# Mutating a nanobody against a Rhizobiaceae helix-turn-helix regulator

Target, a helix-turn-helix transcriptional regulator from Rhizobiaceae: MENEHALTLWRKSHKPKAVTQAALGKALGISRWYVNRLETGNRTPSFDLAMKIERVTGGEVKARDFAKSEEAEQ

Starting nanobody, numbered sequentially like the target: QVQLVESGGGLVQAGGSLRLSCVVSGSISSNYTLGWYRQAPGKQRELVAAINSDGRTYYVDSVKGRFTISKDNAKKTVYLQMNSLKPEDTADYFCNLILLGEPYVDVWGQGTQVTVSS

Predicted starting complex, target first:
Amino acid sequence: MENEHALTLWRKSHKPKAVTQAALGKALGISRWYVNRLETGNRTPSFDLAMKIERVTGGEVKARDFAKSEEAEQ
Amino acid sequence: QVQLVESGGGLVQAGGSLRLSCVVSGSISSNYTLGWYRQAPGKQRELVAAINSDGRTYYVDSVKGRFTISKDNAKKTVYLQMNSLKPEDTADYFCNLILLGEPYVDVWGQGTQVTVSS
């Protein structure tokens, strides 16, 4: 079993349909590929992008969720 | 297109209650996040509470246990019930709607003033 990023879990939790990476990308002003790289941990968002993600997700996904540790951001 | 109208603000004594309403006009048939924000004079606008299309909610620590966000899908209205109000809750309160579909929407209401006297 694979752990998924908080942002991936947030997108997939929506009913009746998950929010796609493409839809989230449009909301954030970035490509779906960039969303994917954020979710896989291959990119860390800028401060401004992290704050926009927090607003778009209603506070459920925070800047610390893009750190790769179980602890606070390094 | 999509518009938000807040109401329910006013002057209230500390310890009192108010219920804010955010009425959405237009279509909201996609996934969304609706948040209540507030802005006191000289301060940045800050998130207070949010609700998504699934009914999941979020609150900032300073209002947990005192404020409740809820929605009525039939009326296309989101409420913020504010209990045990404190003078530091004094601010303009705004609702924000983000629709995560086609079209993407990110709109704000005009705000409603809440003033809590000591």

Every structure and binding outcome here was computed, and none was measured in an assay.

## Tyrosine 58 to arginine, aspartate 106 to threonine

The binder's Tyr58, in CDR2, lay against the target's Gly59 and hydrogen-bonded to Lys62, while Asp106, in CDR3, formed a salt bridge with the target's Arg55. Predicted binding deteriorated, and the mutant had no reliable placement. Losing the bridge or bringing positive charge near Lys62 could have been responsible.

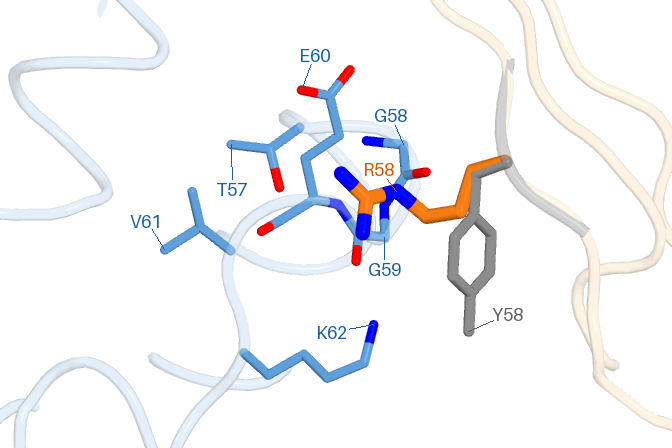
Tyrosine 58 to arginine, overlaid on the earlier pose by target residues Thr57 to Lys62, with the old side chain gray, the new orange and the target blue. These views use one predicted model apiece and draw its polar contacts as dashes; the text follows the consensus of the predictions, so the two can differ.

## Serine 29 to proline, aspartate 54 to asparagine

In CDR1, Ser29 made no lasting target contact; in CDR2, Asp54 touched the target's His14 and hydrogen-bonded to its Lys15 backbone. Together, the mutations brought no real shift in predicted binding, so neither was kept. Pro29 stayed clear, and Asn54 bonded to the target's Ser13 instead, perhaps an even trade.

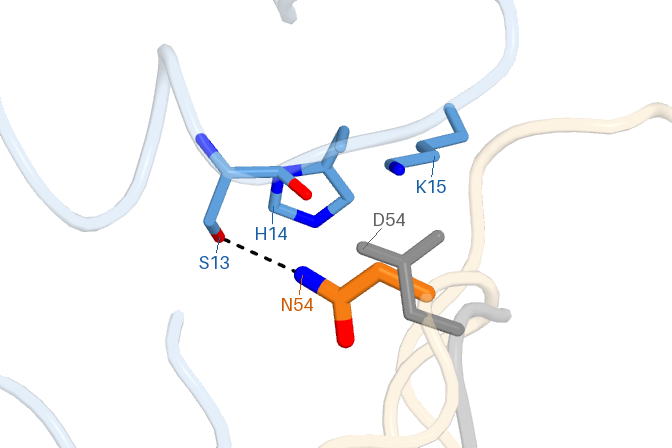
Aspartate 54 to asparagine, with target Ser13, His14 and Lys15.

## Threonine 33 to aspartate, tyrosine 104 to phenylalanine

Thr33, in CDR1, hydrogen-bonded to the target's Val56 backbone. Tyr104, in CDR3, rested on the target's Ala27 and bonded to its backbone. This mutant reduced predicted binding, and its position was uncertain. A carboxylate may have been costly beside hydrophobic Val56, though the mutations were not separated.

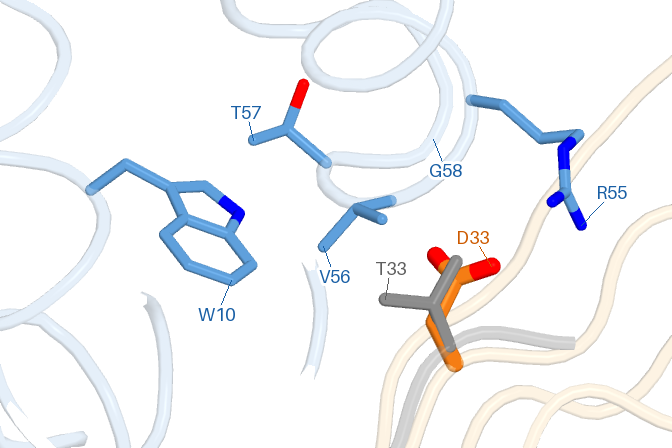
Threonine 33 to aspartate, overlaid on the earlier pose near target Trp10 and Val56.

## Aspartate 54 to serine

This time Asp54, the binder's link to the target's His14 and Lys15, changed alone. The modelled complex seemed more tightly bound, and the mutant became the incumbent. Ser54 preserved both interactions, suggesting that a smaller, neutral side chain served this loop more comfortably.

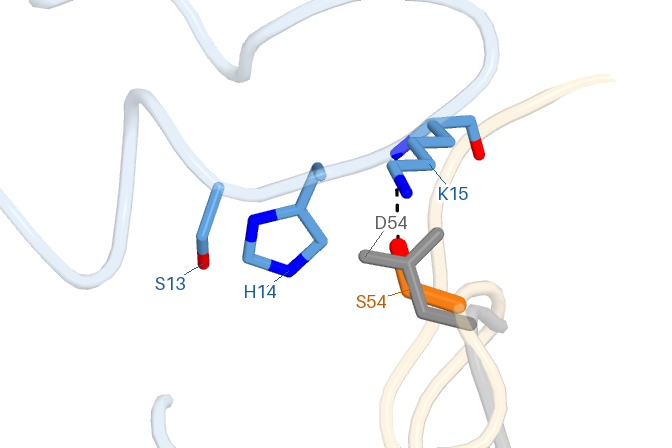
Aspartate 54 to serine, with target Ser13, His14 and Lys15.

## Asparagine 52 to aspartate, asparagine 96 to glutamine

Asn52, in CDR2, grazed the target's Trp10, His14 and Glu60; Asn96, in CDR3, hydrogen-bonded to its Arg55. Predicted binding deteriorated sharply, with no dependable pose. Asp52 may have repelled Glu60, or the longer Gln96 may have fitted poorly against Arg55.

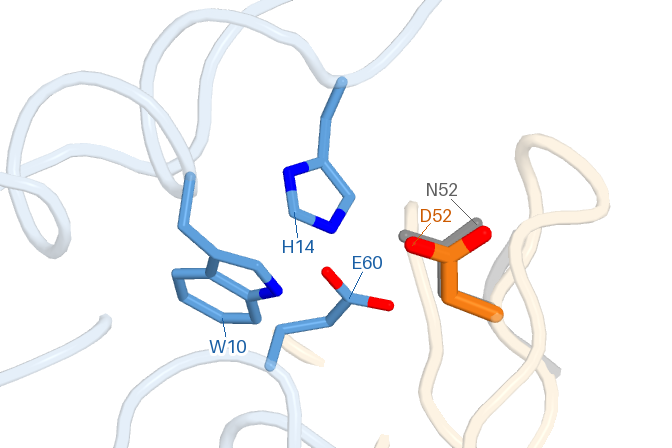
Asparagine 52 to aspartate, with target Trp10, His14 and Glu60.

## Asparagine 31 to tyrosine, tyrosine 58 to lysine

Asn31, in CDR1, sat against the target's His14 and Val19 and bonded to its Lys17 backbone; Tyr58 still reached the target's Gly59 and Lys62. The pair brought a decline in predicted binding. Tyr31 retained the old contacts, but Lys58 put like charge beside Lys62, a plausible penalty. The binder's Thr33 also lost packing against the target's Val56.

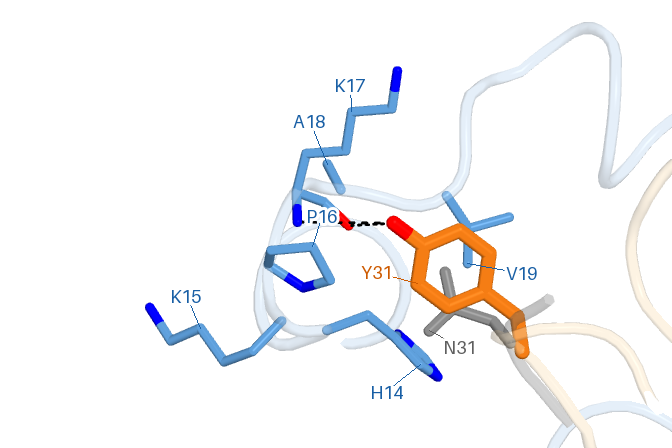
Asparagine 31 to tyrosine, with target His14 through Val19.

## Arginine 56 to glutamate, tyrosine 58 to leucine

Arg56, in CDR2, hydrogen-bonded to the target's Ser13 and formed a salt bridge with Glu60, while Tyr58 bonded to the target's Lys62. The mutant greatly reduced predicted binding and could not be placed with confidence. Charge reversal probably turned attraction to Glu60 into repulsion, and leucine could not replace tyrosine's hydrogen bond.

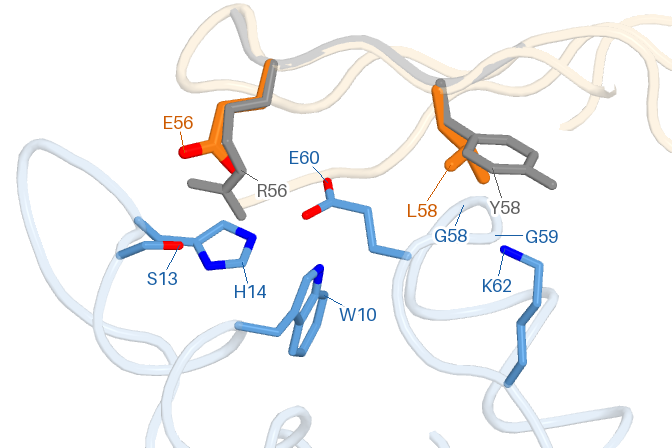
Arginine 56 to glutamate and tyrosine 58 to leucine, overlaid on the earlier pose near target Ser13, Glu60 and Lys62.

## Asparagine 52 to phenylalanine, serine 54 to arginine

The binder's Asn52 skimmed the target's Trp10, His14 and Glu60, and Ser54 met its His14 and Lys15. The modelled complex seemed far more loosely bound, without a trustworthy pose. Both replacements were bulky and may have crowded this corner.

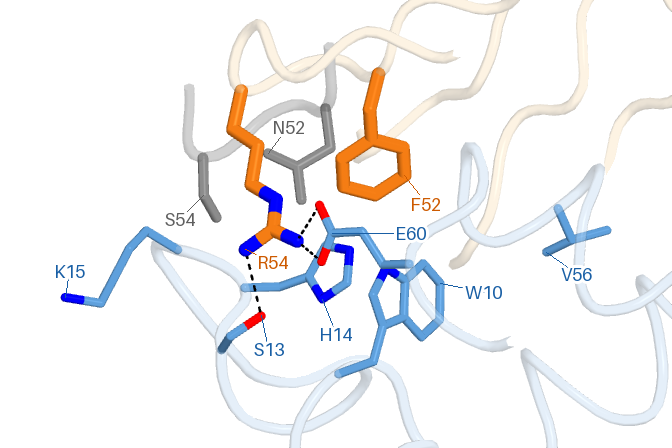
Asparagine 52 to phenylalanine and serine 54 to arginine, near target Trp10, His14 and Lys15.

## Threonine 33 to serine, tyrosine 104 to methionine

In the incumbent, Thr33 both touched and hydrogen-bonded to the target's Val56, and Tyr104 leaned on its Ala27. Predicted binding deteriorated, and the pose was unresolved. Giving up threonine's methyl group, tyrosine's flat ring or both may have loosened the packing.

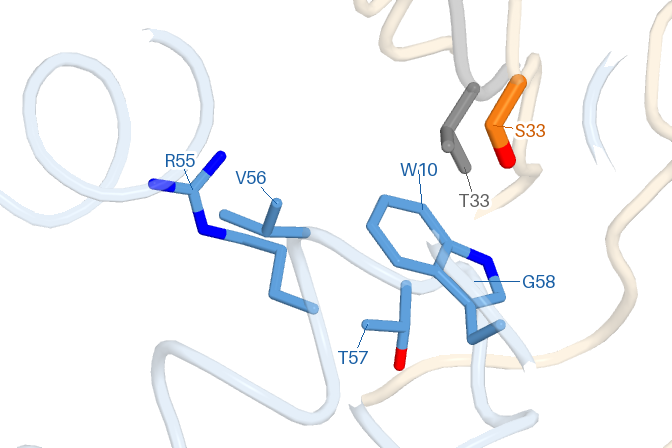
Threonine 33 to serine, near target Trp10, Val56 and Thr57.

## Serine 54 to asparagine

Ser54 touched the target's His14 and bonded to its Lys15 backbone. Asparagine here brought a decline in predicted binding. It bonded to the target's Ser13 backbone instead, while the binder's Asn31 lost its bond to Lys17 and Glu102 its packing on Lys26, hinting that the larger residue nudged the interface.

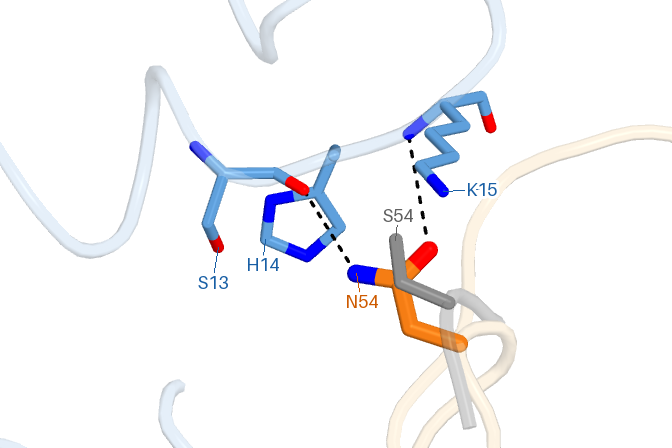
Serine 54 to asparagine, with target Ser13, His14 and Lys15.

## Arginine 56 to threonine

The binder's Arg56 spanned the target's Ser13 and Glu60. This mutant reduced predicted binding. Thr56 only brushed Glu60, apparently lacking the reach and charge for either interaction, and the binder's Thr33 again lost packing against the target's Val56.

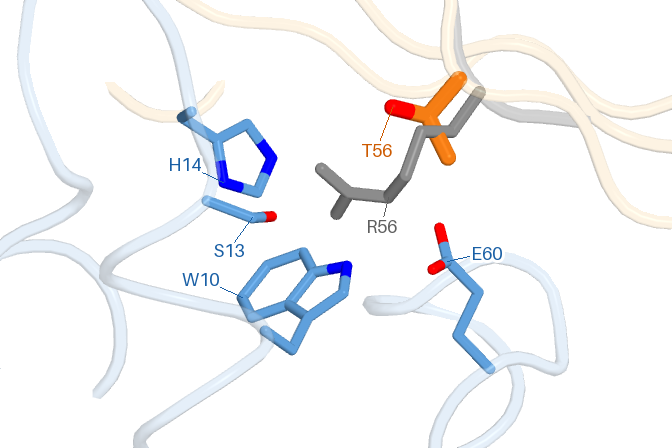
Arginine 56 to threonine, near target Ser13 and Glu60.

## Leucine 100 to phenylalanine, tyrosine 104 to phenylalanine

These CDR3 residues touched the target's Trp10 and Ala27, respectively. The modelled complex seemed more tightly bound, making this the incumbent. Phe100 reached the target's Trp10, Val19, Ala27 and Val56, and Phe104 lay against Lys26 and Ala27, although the binder's Glu102 lost packing on Lys26. Fuller coverage of this hydrophobic patch probably helped, but neither ring was tested alone.

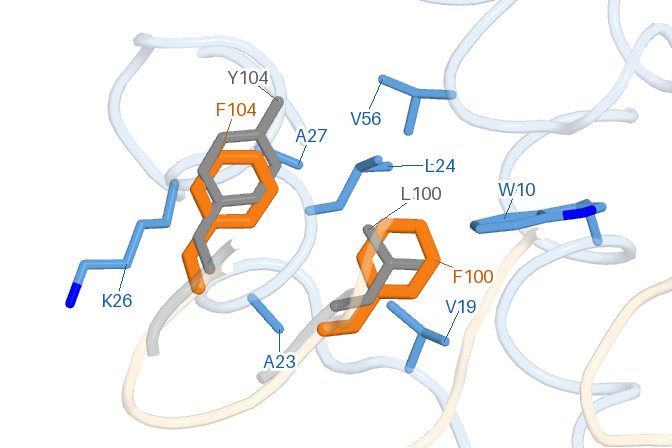
Leucine 100 and tyrosine 104 to phenylalanine, near target Trp10, Val19, Lys26, Ala27 and Val56.

## Threonine 33 to valine

Thr33 rested on the target's Val56 and bonded to its backbone. Predicted binding remained comparable, and the incumbent stood. Val33 gave up the bond and touched the target's Thr57, suggesting that a branched shape could serve without the hydroxyl.

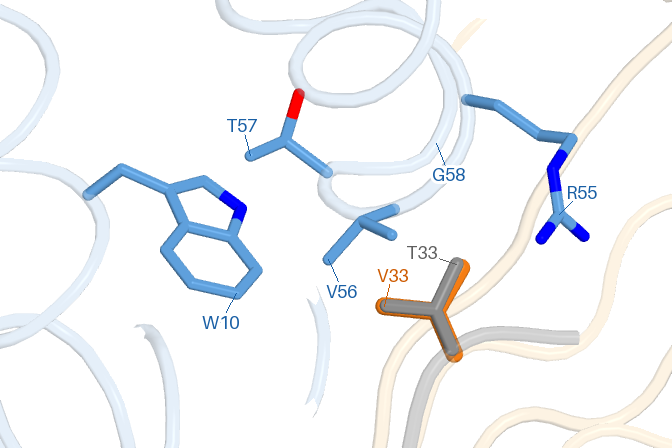
Threonine 33 to valine, near target Val56 and Thr57.

## Serine 54 to asparagine, valine 105 to glutamine

Ser54 bonded to the target's Lys15 backbone; Val105, in CDR3, had no consistent target contact. The result was a decline in predicted binding. Gln105 stayed clear, while Asn54 met the target's Ser13 and His14. The binder's Asn52 gained bonds to Thr57 and Glu60, but its Arg56 lost the bond to Ser13, possibly through competition with Asn54.

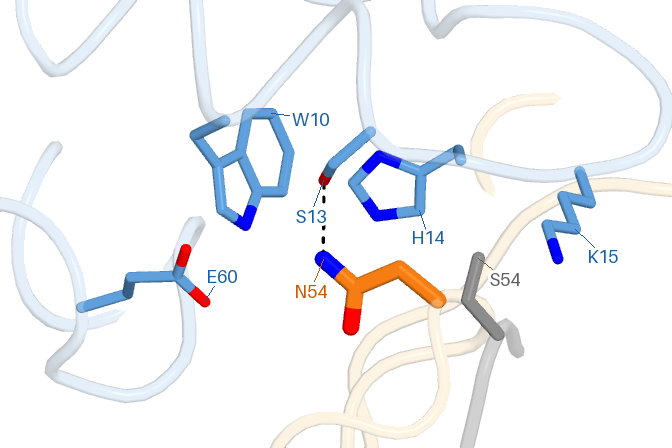
Serine 54 to asparagine, near target Ser13, His14, Lys15 and Glu60.

## Serine 54 to leucine, tyrosine 58 to phenylalanine

Ser54 and Tyr58 hydrogen-bonded to the target's Lys15 backbone and Lys62, respectively. The mutant reduced predicted binding. Leu54 and Phe58 still touched those residues, but without the hydroxyls the bonds were gone, a likely cost. The binder's Asn31 also slipped off the target's Val19.

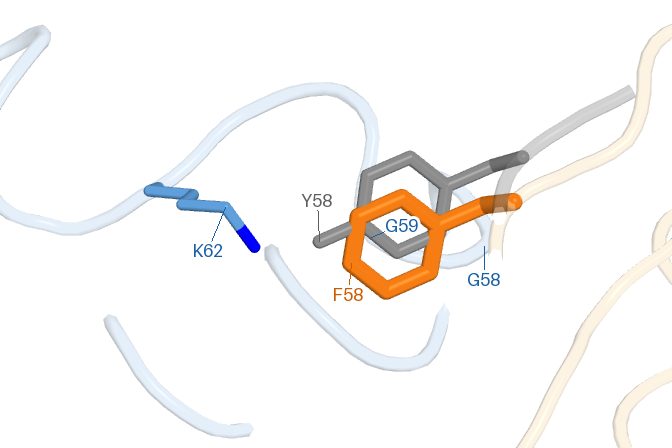
Tyrosine 58 to phenylalanine, with target Gly58, Gly59 and Lys62.

## Asparagine 31 to isoleucine

Asn31 nestled against the target's His14 and Val19 and bonded to its Lys17 backbone. The modelled complex seemed much more loosely bound. Ile31 touched His14 and Lys17 but lost the bond and the Val19 contact, suggesting that this loop needed a polar partner.

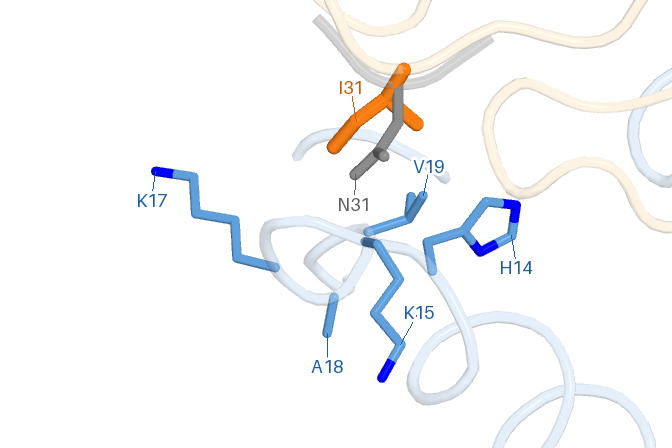
Asparagine 31 to isoleucine, near target His14, Lys17 and Val19.

## Serine 54 to asparagine, with the CDR3 phenylalanines

Ser54, still bonded to the target's Lys15 backbone, was changed alone in the newer incumbent. Predicted binding deteriorated. Asn54 bonded to the target's Ser13 and His14, and the binder's Asn52 to Thr57 and Glu60. These gains apparently did not offset losing serine's compact fit at Lys15.

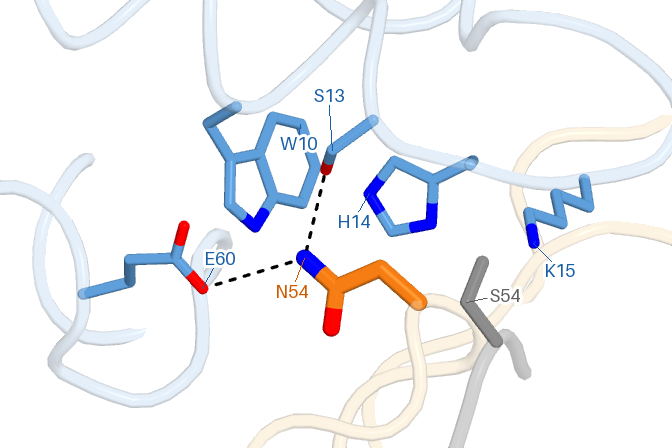
Serine 54 to asparagine, near target Ser13, His14, Lys15 and Glu60.

## Arginine 56 to leucine

The binder's Arg56 bonded to the target's Ser13 and lay along Glu60 in a salt bridge. Leucine brought a steep decline in predicted binding. Like threonine, it scarcely reached Glu60, again pointing to a need for length and positive charge.

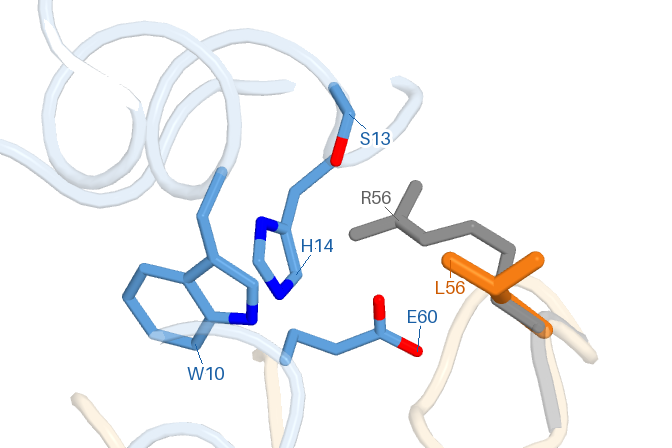
Arginine 56 to leucine, near target Ser13 and Glu60.

## Tyrosine 58 to asparagine, leucine 99 to valine

Tyr58 touched the target's Gly59 and bonded to Lys62; Leu99, in CDR3, made no persistent target contact. This mutant improved predicted binding and became the incumbent. Asn58 hydrogen-bonded to the backbone of the target's Gly58 and Gly59 and touched Glu60. Glycines leave backbone accessible, which probably suited a short amide, though Val99, still out of contact, may have contributed indirectly.

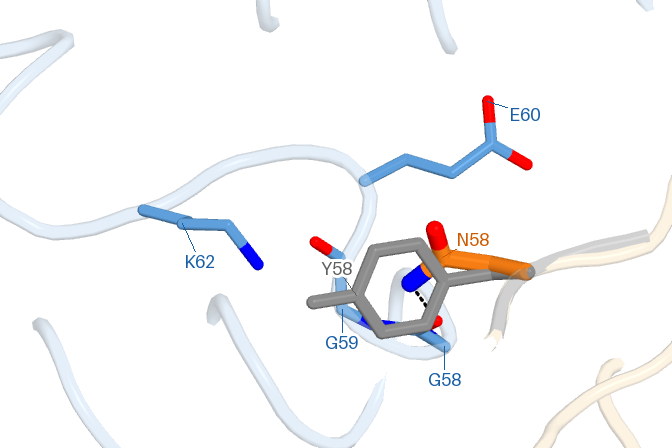
Tyrosine 58 to asparagine, with target Gly58, Gly59, Glu60 and Lys62.

## What this target wants from a binder

The best design carried Ser54, Asn58, Val99, Phe100 and Phe104. It was predicted to bind far better than the starting nanobody, with a confidently modelled interface.

Final sequence: QVQLVESGGGLVQAGGSLRLSCVVSGSISSNYTLGWYRQAPGKQRELVAAINSSGRTNYVDSVKGRFTISKDNAKKTVYLQMNSLKPEDTADYFCNLIVFGEPFVDVWGQGTQVTVSS

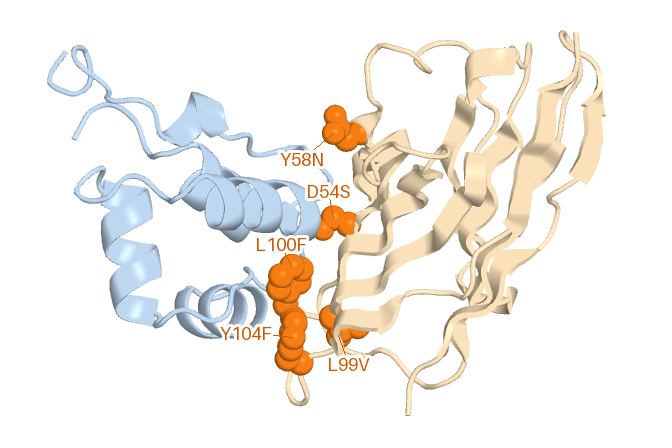
The final complex, with the target pale blue, the binder pale orange and the changed side chains as orange spheres.

The predictions favored compact polar residues facing the target's loop backbone: Asn31 at Lys17, Ser54 at Lys15, and Asn58 at Gly58 and Gly59. They favored a long, positive Arg56 reaching the target's Ser13 and Glu60, and phenylalanines at binder positions 100 and 104 covering the patch around Trp10, Val19 and Ala27. Position 33 accepted threonine or valine.

The target's Arg55 remained surrounded by the binder's Tyr37, Asn96, Ile98, Asp106 and Trp108, and its Lys26 was paired with Glu102, though none of these binder residues was changed alone.

The predictions argued against replacing Arg56, putting isoleucine at 31 or enlarging Ser54. Less certainly, since the evidence came from double mutants, they disfavored positive charge at 58 and negative charge at 33 or 52.